Biochemist: Our target is a bacterial AMMECR1 domain-containing protein, possibly just one domain of it.

Its sequence is: MRELTPQQGERLLRLARETIARRLGVGRGPDREMLDDEALQQRCGCFVTLKLAGQLRGCIGNLEPVGPLGESVMRNAESAAFHDHRFAPLTPEEFVRINLDISILTPAVRLDYRDGADLCRRLRPDIDGVILRADGAQATFLPQVWEQLPNPADFLDHLCLKAGLPKSAWRGGRLEISIYQVRSFSERQQ

The starting minibinder, 66 residues long, is: MKLRDLSPEQRERLIRAYFQKMYGKTIDPNEPLTPEDEEKLQKARELFLILFTGPTVEAIEKFLDQ

Modelled complex:
């Protein structure tokens, strides 16, 4: 996976914001040549997050690559703004007040561990995104979730709950765990 | 039915049920919250959205009633 420069991150943020603006009818949308950058044609997972006054307002993404990164950012931005089932569609009044964040995911790697205690020791708070798989159940937490759940046991308890498993299911050491990292780009601090 | 279809009051009731499940406490709506419980409730609101990204309201209610 090719590492993105800050300029390329800013281009992705503009792609996301312009896509939302077009759907709201308050902008013309992104220029197609913004997608010409070879690094934006690489295939990786990404998530687009909207925050309003510091609070989650929408977050949609894909763990697995589904196409070129630039196109995925545009699709995920539109979905985070208008098709996140937790929130009503974004309004123009909200649009002028939101902050965008884009997380670009590394390929997930299977984590080898001996038991639940060893799993807790190997996970790196604030660094690792975690995918849990077991017998048709799957869930993930992005690294940003460590802010809310900094203790690995609490983190894993909740990840199991998200997957529809008993919260202590990870303690038996039988779950398939993969980790990934993210490179994040955020508006306003640029 | 999806979370976005709920009124603010209905959503808050689900979040309080989640809070009870997480902390083993019932919030009395007629009494002021302690500062500790206010902080925990705000954390519960954030975690609720992180956990329940896909399920219907019915599925969430079933989970919370266990």

What is the site like?

Structural biologist: It combines hydrophobic target residues, including L56, F87, F141 and L161, with polar and charged ones such as R86, Q148, H158 and K162. The binder meets it mainly through helix 2. All the structures and binding changes here are computed predictions, and none is measured.

Biochemist: Each round alters the baseline, our best binder so far. What happens with M to R at position 22 in helix 1, T to G at loop position 53, and A to Q at position 59 in helix 3?

Structural biologist: Predicted affinity increases greatly, and this becomes the baseline. Where M22 grazed target H158, R22 forms a salt bridge with target D154. Q59 adds a hydrogen bond to the backbone of target G164, while G53 gives up threonine's contact with target R86. The pose shifts too: the binder's N-terminus loses its contacts, and its F52 and P55 settle against target R86 and L161, respectively. No single substitution can take the credit.

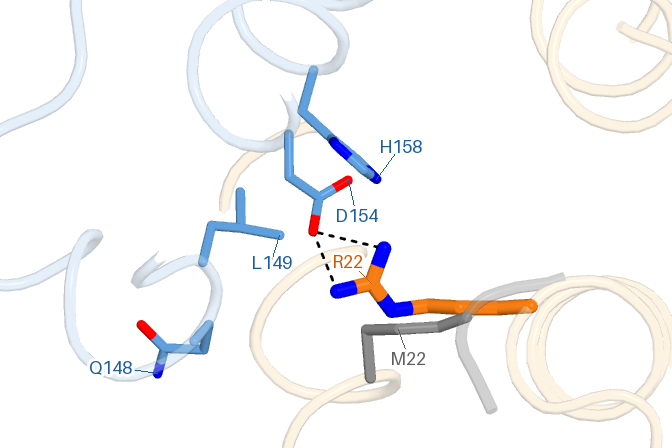
M to R at position 22 near target Q148, L149, D154 and H158, with the old side chain gray, the new one orange and target residues blue. Each close-up shows one of several predicted models, with close polar atoms joined by dashes; the text follows the consensus of the predictions, so the two can differ.

Biochemist: What about I to L at position 50 in helix 2, with G to A at position 54 and P to K at position 55 in the following loop?

Structural biologist: Predicted affinity decreases sharply, and no reliable pose emerges. In the baseline, I50 rests on target F141 and V145, and P55 on target L161. Different side-chain branching or a reshaped loop might spoil that fit.

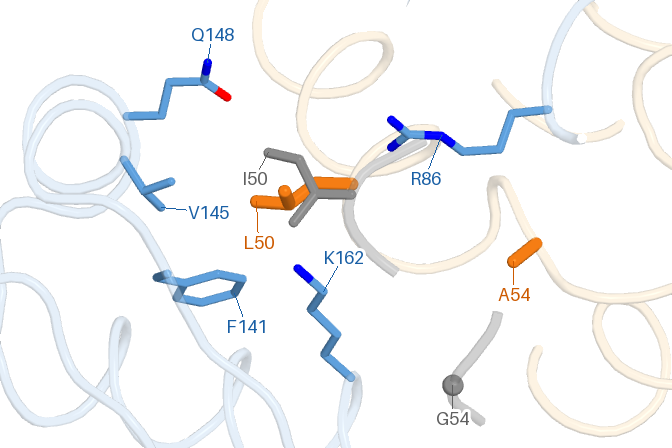
I to L at position 50 and G to A at position 54, with target R86, F141, V145, Q148 and K162.

Biochemist: And L to Y at position 3, in the N-terminal loop?

Structural biologist: Predicted affinity increases, so Y3 joins the baseline. Neither residue has a lasting contact with the target, and a few interactions elsewhere disappear, including binder E46's hydrogen bond to target Q148. The contacts don't explain this gain.

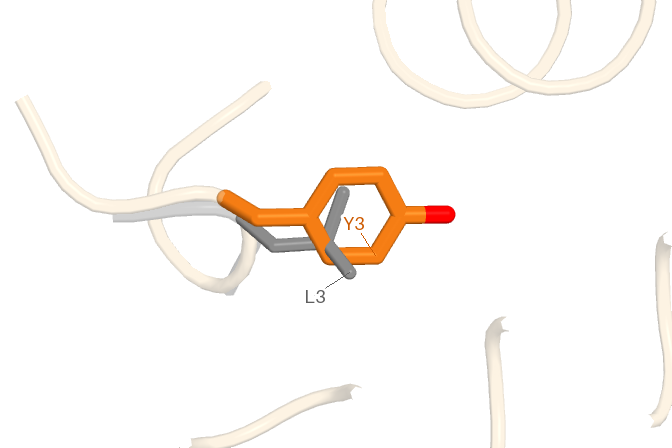
L to Y at position 3 of the binder.

Biochemist: How does G to D at loop position 54 fare?

Structural biologist: It brings a large decrease in predicted affinity. Glycine brushes target K162, but aspartate finds no steady partner, despite that nearby positive charge. The loop may depend on glycine's small size or its freedom to adopt unusual backbone angles.

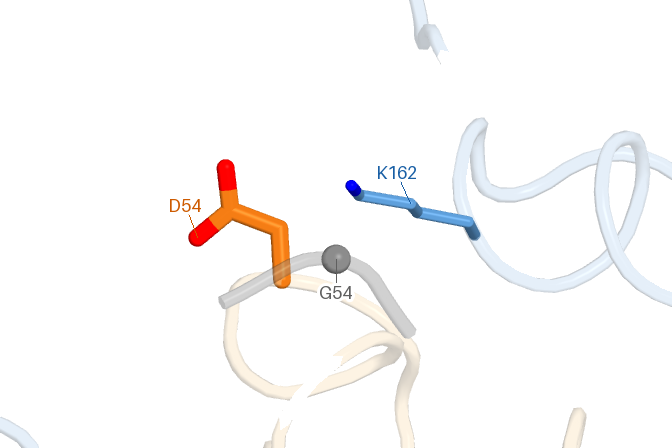
G to D at position 54, with target K162.

Biochemist: Take one substitution in each helix: Y to F at position 18, E to D at position 46, and F to Y at position 63.

Structural biologist: Predicted affinity decreases steeply. Lacking the hydroxyl, F18 loses the hydrogen bond to target H158. F63 lay against target D157, H158, L161 and K167, of which Y63 keeps only L161, and binder Q59 loses its hydrogen bond too. D46 gains one to the backbone of target L56, apparently too little to compensate.

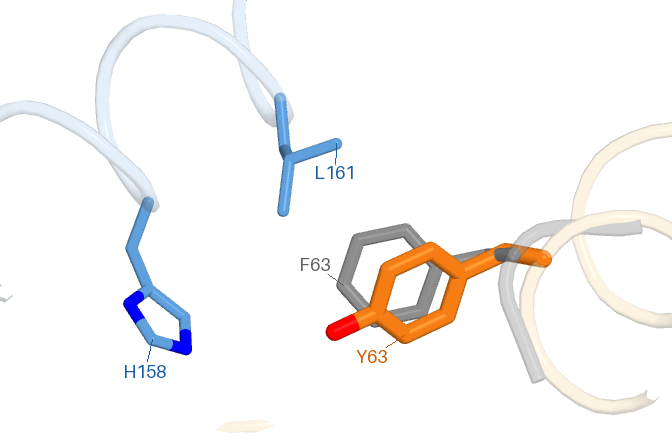
F to Y at position 63, with target H158 and L161.

Biochemist: Suppose we combine E to L at position 46 and F to Y at position 52, both in helix 2, with Q to I at position 59?

Structural biologist: There is a large decrease in predicted affinity, and the binder can't be placed with confidence. Isoleucine cannot reproduce the glutamine side chain's hydrogen bonding, so losing the link to target G164 may matter, though this round doesn't isolate it.

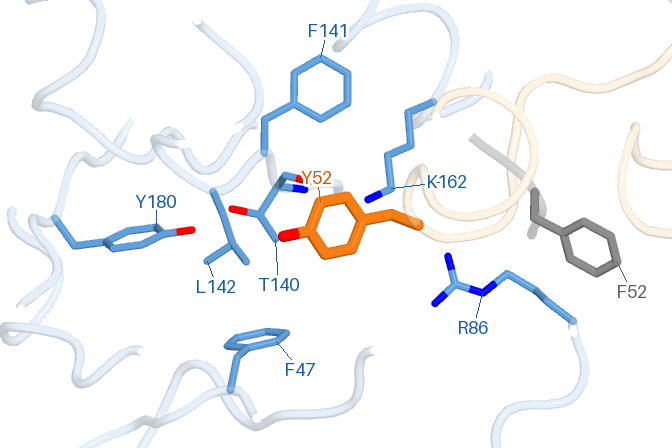
F to Y at position 52, overlaid on the baseline pose, with target residues including R86, F141 and K162.

Biochemist: What does F to Y at position 63 do alone?

Structural biologist: Predicted affinity decreases. The ring still lies against target D157, L161 and K167, while packing against target H158 gives way to a hydrogen bond. Taking a hydroxyl out of water has a cost, which the new bond may not repay.

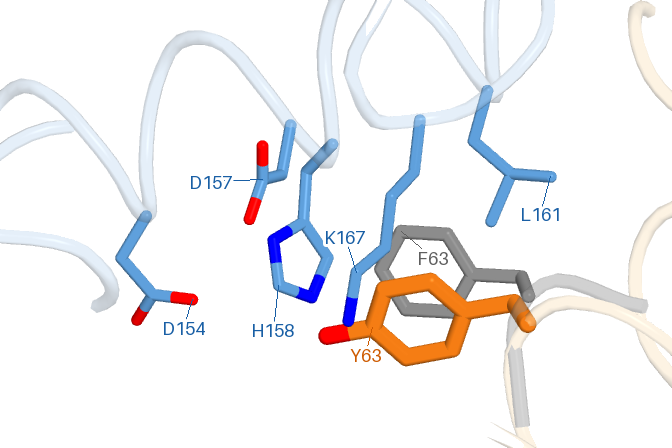
F to Y at position 63, with target D154, D157, H158, L161 and K167.

Biochemist: How about L to G at position 47 and L to N at position 51 in helix 2, plus I to V at position 60 in helix 3?

Structural biologist: Predicted affinity decreases greatly, leaving no dependable pose. The baseline's L47 and I60 only skim the target, whereas L51 nestles against target F141 and K162. Asparagine would make that hydrophobic contact polar, and glycine could also loosen the helix.

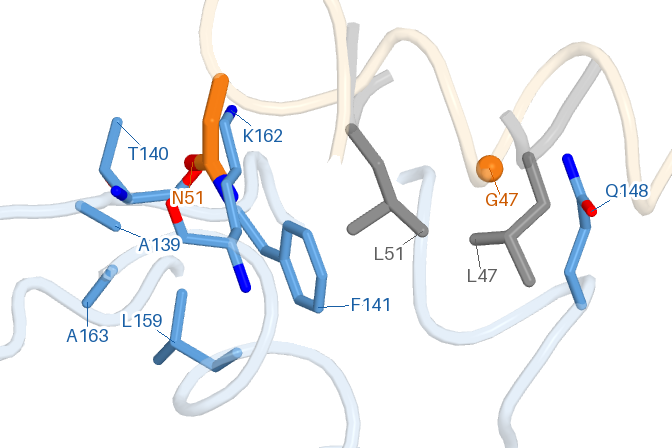
L to N at position 51 and L to G at position 47, overlaid on the baseline pose, with target residues including F141, Q148 and K162.

Biochemist: And R to K at position 22, F to G at position 52, and Q to L at position 66, the C-terminus?

Structural biologist: Predicted affinity is about unchanged, and the baseline stays. The salt bridge to target D154 goes, as do F52's packing against target R86 and Q66's faint touch on target K167. New contacts may compensate, including a backbone hydrogen bond between binder K43 and target Q148. Neither R22 nor F52 looks indispensable.

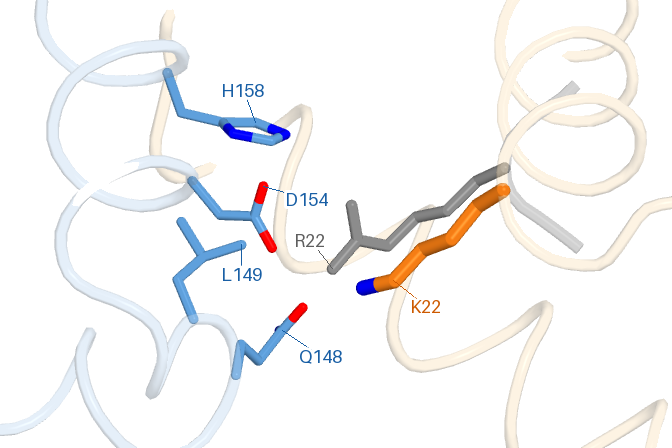
R to K at position 22, with target Q148, L149, D154 and H158.

Biochemist: What comes of E to Y at position 46, P to F at position 55, and F to N at position 63?

Structural biologist: A steep decrease in predicted affinity. Y46 gains packing against target L56 and Q148, but F55 and the small, polar N63 only graze target L161. Binder L49 and I50 also lose their backbone hydrogen bonds, and L51 leaves target F141, so the damage seems to spread across the interface.

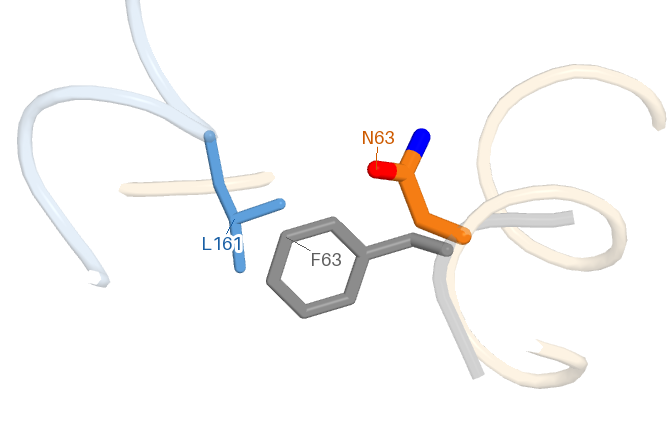
F to N at position 63, with target L161.

Biochemist: Consider L to H at position 47, P to W at position 55, and F to H at position 63.

Structural biologist: Predicted affinity decreases sharply, with no trustworthy pose to inspect. P55 and F63 both lean on target L161 in the baseline. Bulky tryptophan and the more polar histidine may suit that surface poorly, though the substitution at position 47 could contribute.

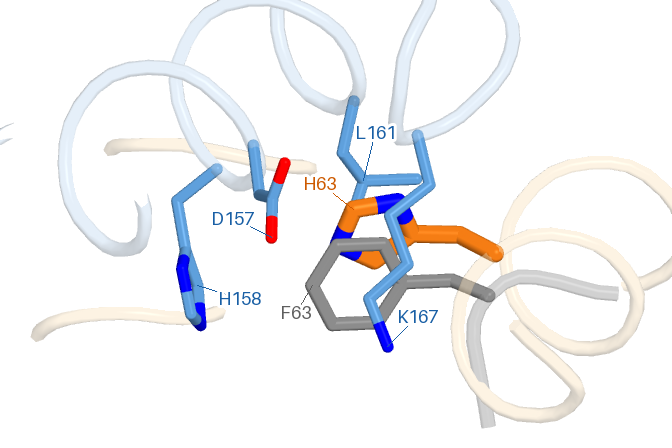
F to H at position 63, overlaid on the baseline pose, with target D157, H158, L161 and K167.

Biochemist: What about L to Y at position 49, in helix 2?

Structural biologist: That decreases predicted affinity. Leucine fits against target L56, R86 and F87. Tyrosine keeps two of those contacts and the backbone hydrogen bond to R86, but no longer packs against that arginine. A compact aliphatic side chain seems to fit better.

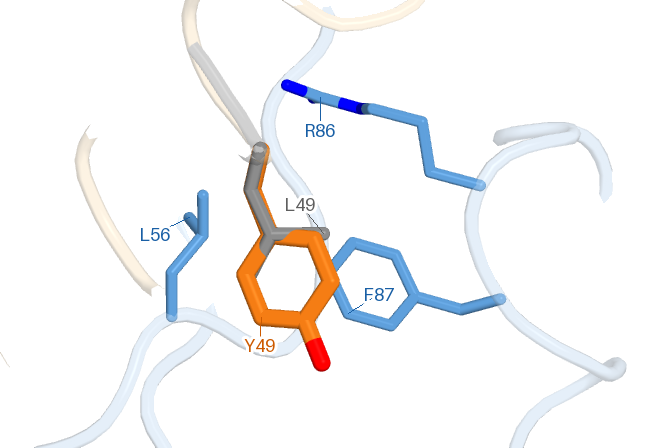
L to Y at position 49, with target L56, R86 and F87.

Biochemist: And F to Y at position 52 by itself?

Structural biologist: Predicted affinity holds roughly level, and the baseline keeps F52. Either ring rests on target R86, so the hydroxyl appears tolerated. This suggests that the earlier loss involving Y52 came from its companion substitutions or their combination.

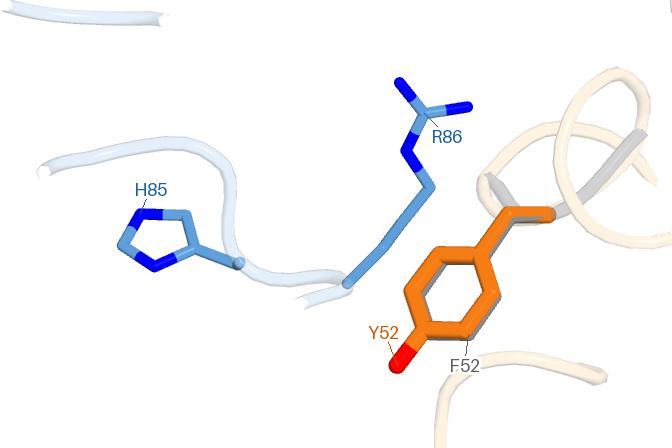
F to Y at position 52, with target H85 and R86.

Biochemist: How does G to I at position 54 compare with the baseline?

Structural biologist: Predicted affinity decreases. Isoleucine reaches target Q138, A163 and G164 as well as K162, but touches them all only lightly. As with aspartate, a side chain here may strain the loop while gaining little.

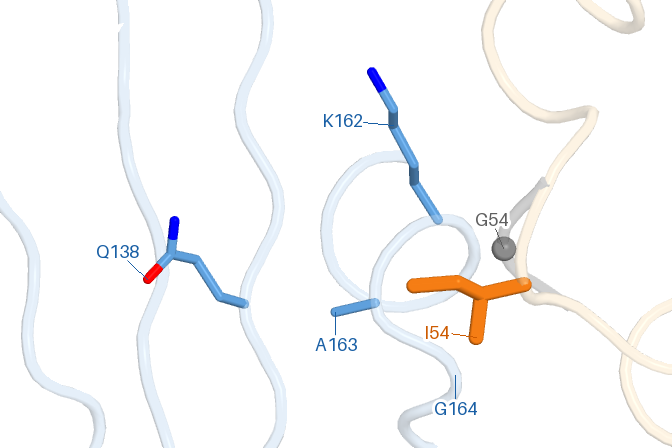
G to I at position 54, with target Q138, K162, A163 and G164.

Biochemist: What happens with E to Q at position 46?

Structural biologist: Predicted affinity hardly moves, so E46 stays. Glutamate skims target L56 and Q148, whereas neutral glutamine hydrogen-bonds to target Q55 and the L56 backbone. Those bonds may simply replace ones made with water.

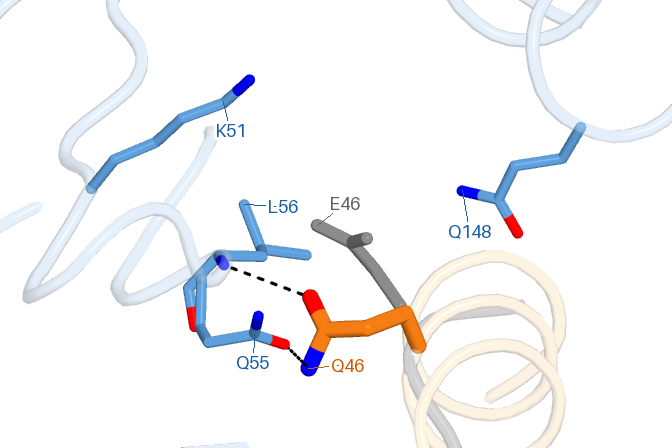
E to Q at position 46, with target K51, Q55, L56 and Q148.

Biochemist: And L to D at position 51?

Structural biologist: Predicted affinity decreases greatly, and this substitution alone leaves the pose uncertain. Leucine lies against target F141 and K162. Aspartate offers less hydrophobic surface and would put a charge by the aromatic ring, probably a costly exchange even with a lysine nearby.

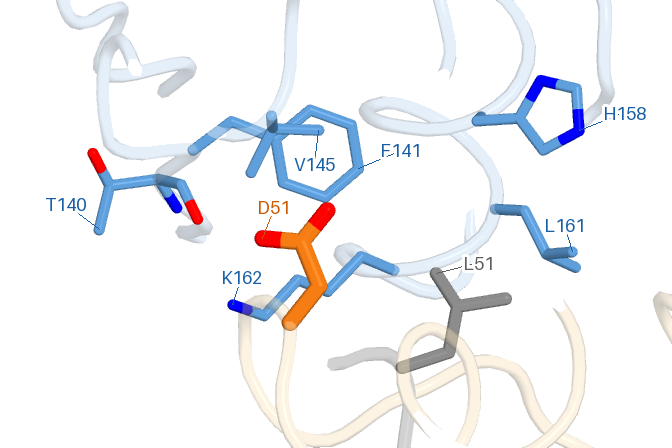
L to D at position 51, overlaid on the baseline pose, with target residues including F141, V145 and K162.

Biochemist: What of E to R at position 46, L to A at position 47, and Q to A at position 59?

Structural biologist: The decrease in predicted affinity is large, and no convincing pose results. The alanines would remove L47's light contacts and Q59's hydrogen bond to target G164, while arginine reverses the charge at position 46. Their effects can't be separated.

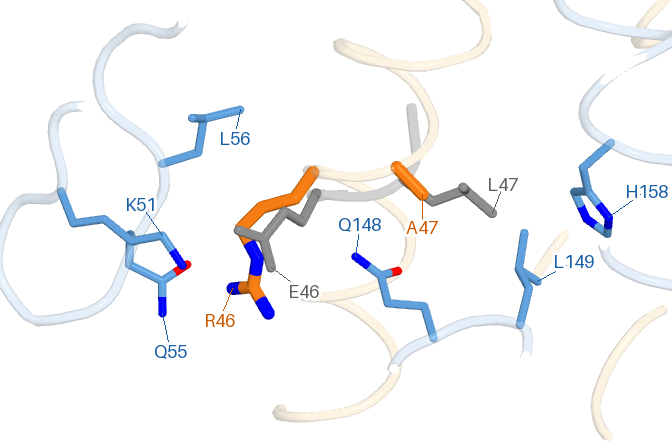
L to A at position 47 and E to R at position 46, overlaid on the baseline pose, with target residues including L56, Q148, L149 and H158.

Biochemist: Which design comes out best overall?

Structural biologist: The one carrying Y3, R22, G53 and Q59. Its predicted affinity is far above the starting design's, and its interface is modelled with confidence.

Its sequence is: MKYRDLSPEQRERLIRAYFQKRYGKTIDPNEPLTPEDEEKLQKARELFLILFGGPTVEQIEKFLDQ

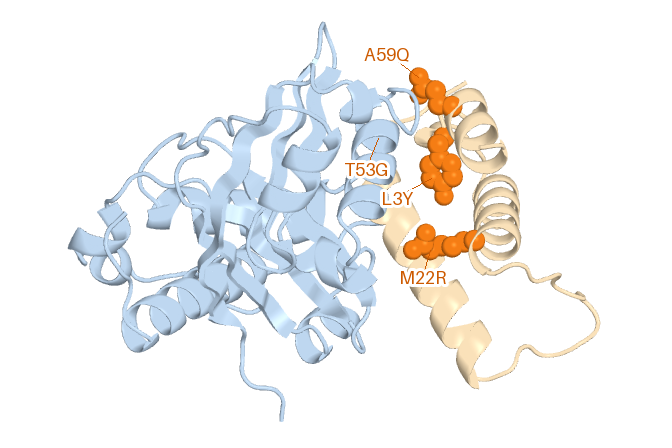
The whole final complex, with the target pale blue, the binder pale orange and side chains that differ from the start as orange spheres.

Biochemist: So what does this target want from a binder?

Structural biologist: The predictions favor an aliphatic center on helix 2: L49 against target L56, R86 and F87, and I50 and L51 against target F141, with backbone hydrogen bonds to target R86 and K162. Beside it, they favor glycine at binder position 54 and phenylalanine at 63, which shares target L161 with binder P55.

Around that center, binder Y18, R22 and Q59 make polar links to target H158, D154 and G164, respectively. These three, like I50 and P55, change only in combinations, so their individual worth is uncertain, and the salt bridge appears replaceable. Y3 is favored for no evident structural reason, while position 46 tolerates glutamine and position 52 tyrosine.

The predictions disfavor aspartate at binder position 51, aspartate or isoleucine at 54, and tyrosine at 49 or 63. Overall, they reward preserving the hydrophobic fit more reliably than adding a hydrogen bond.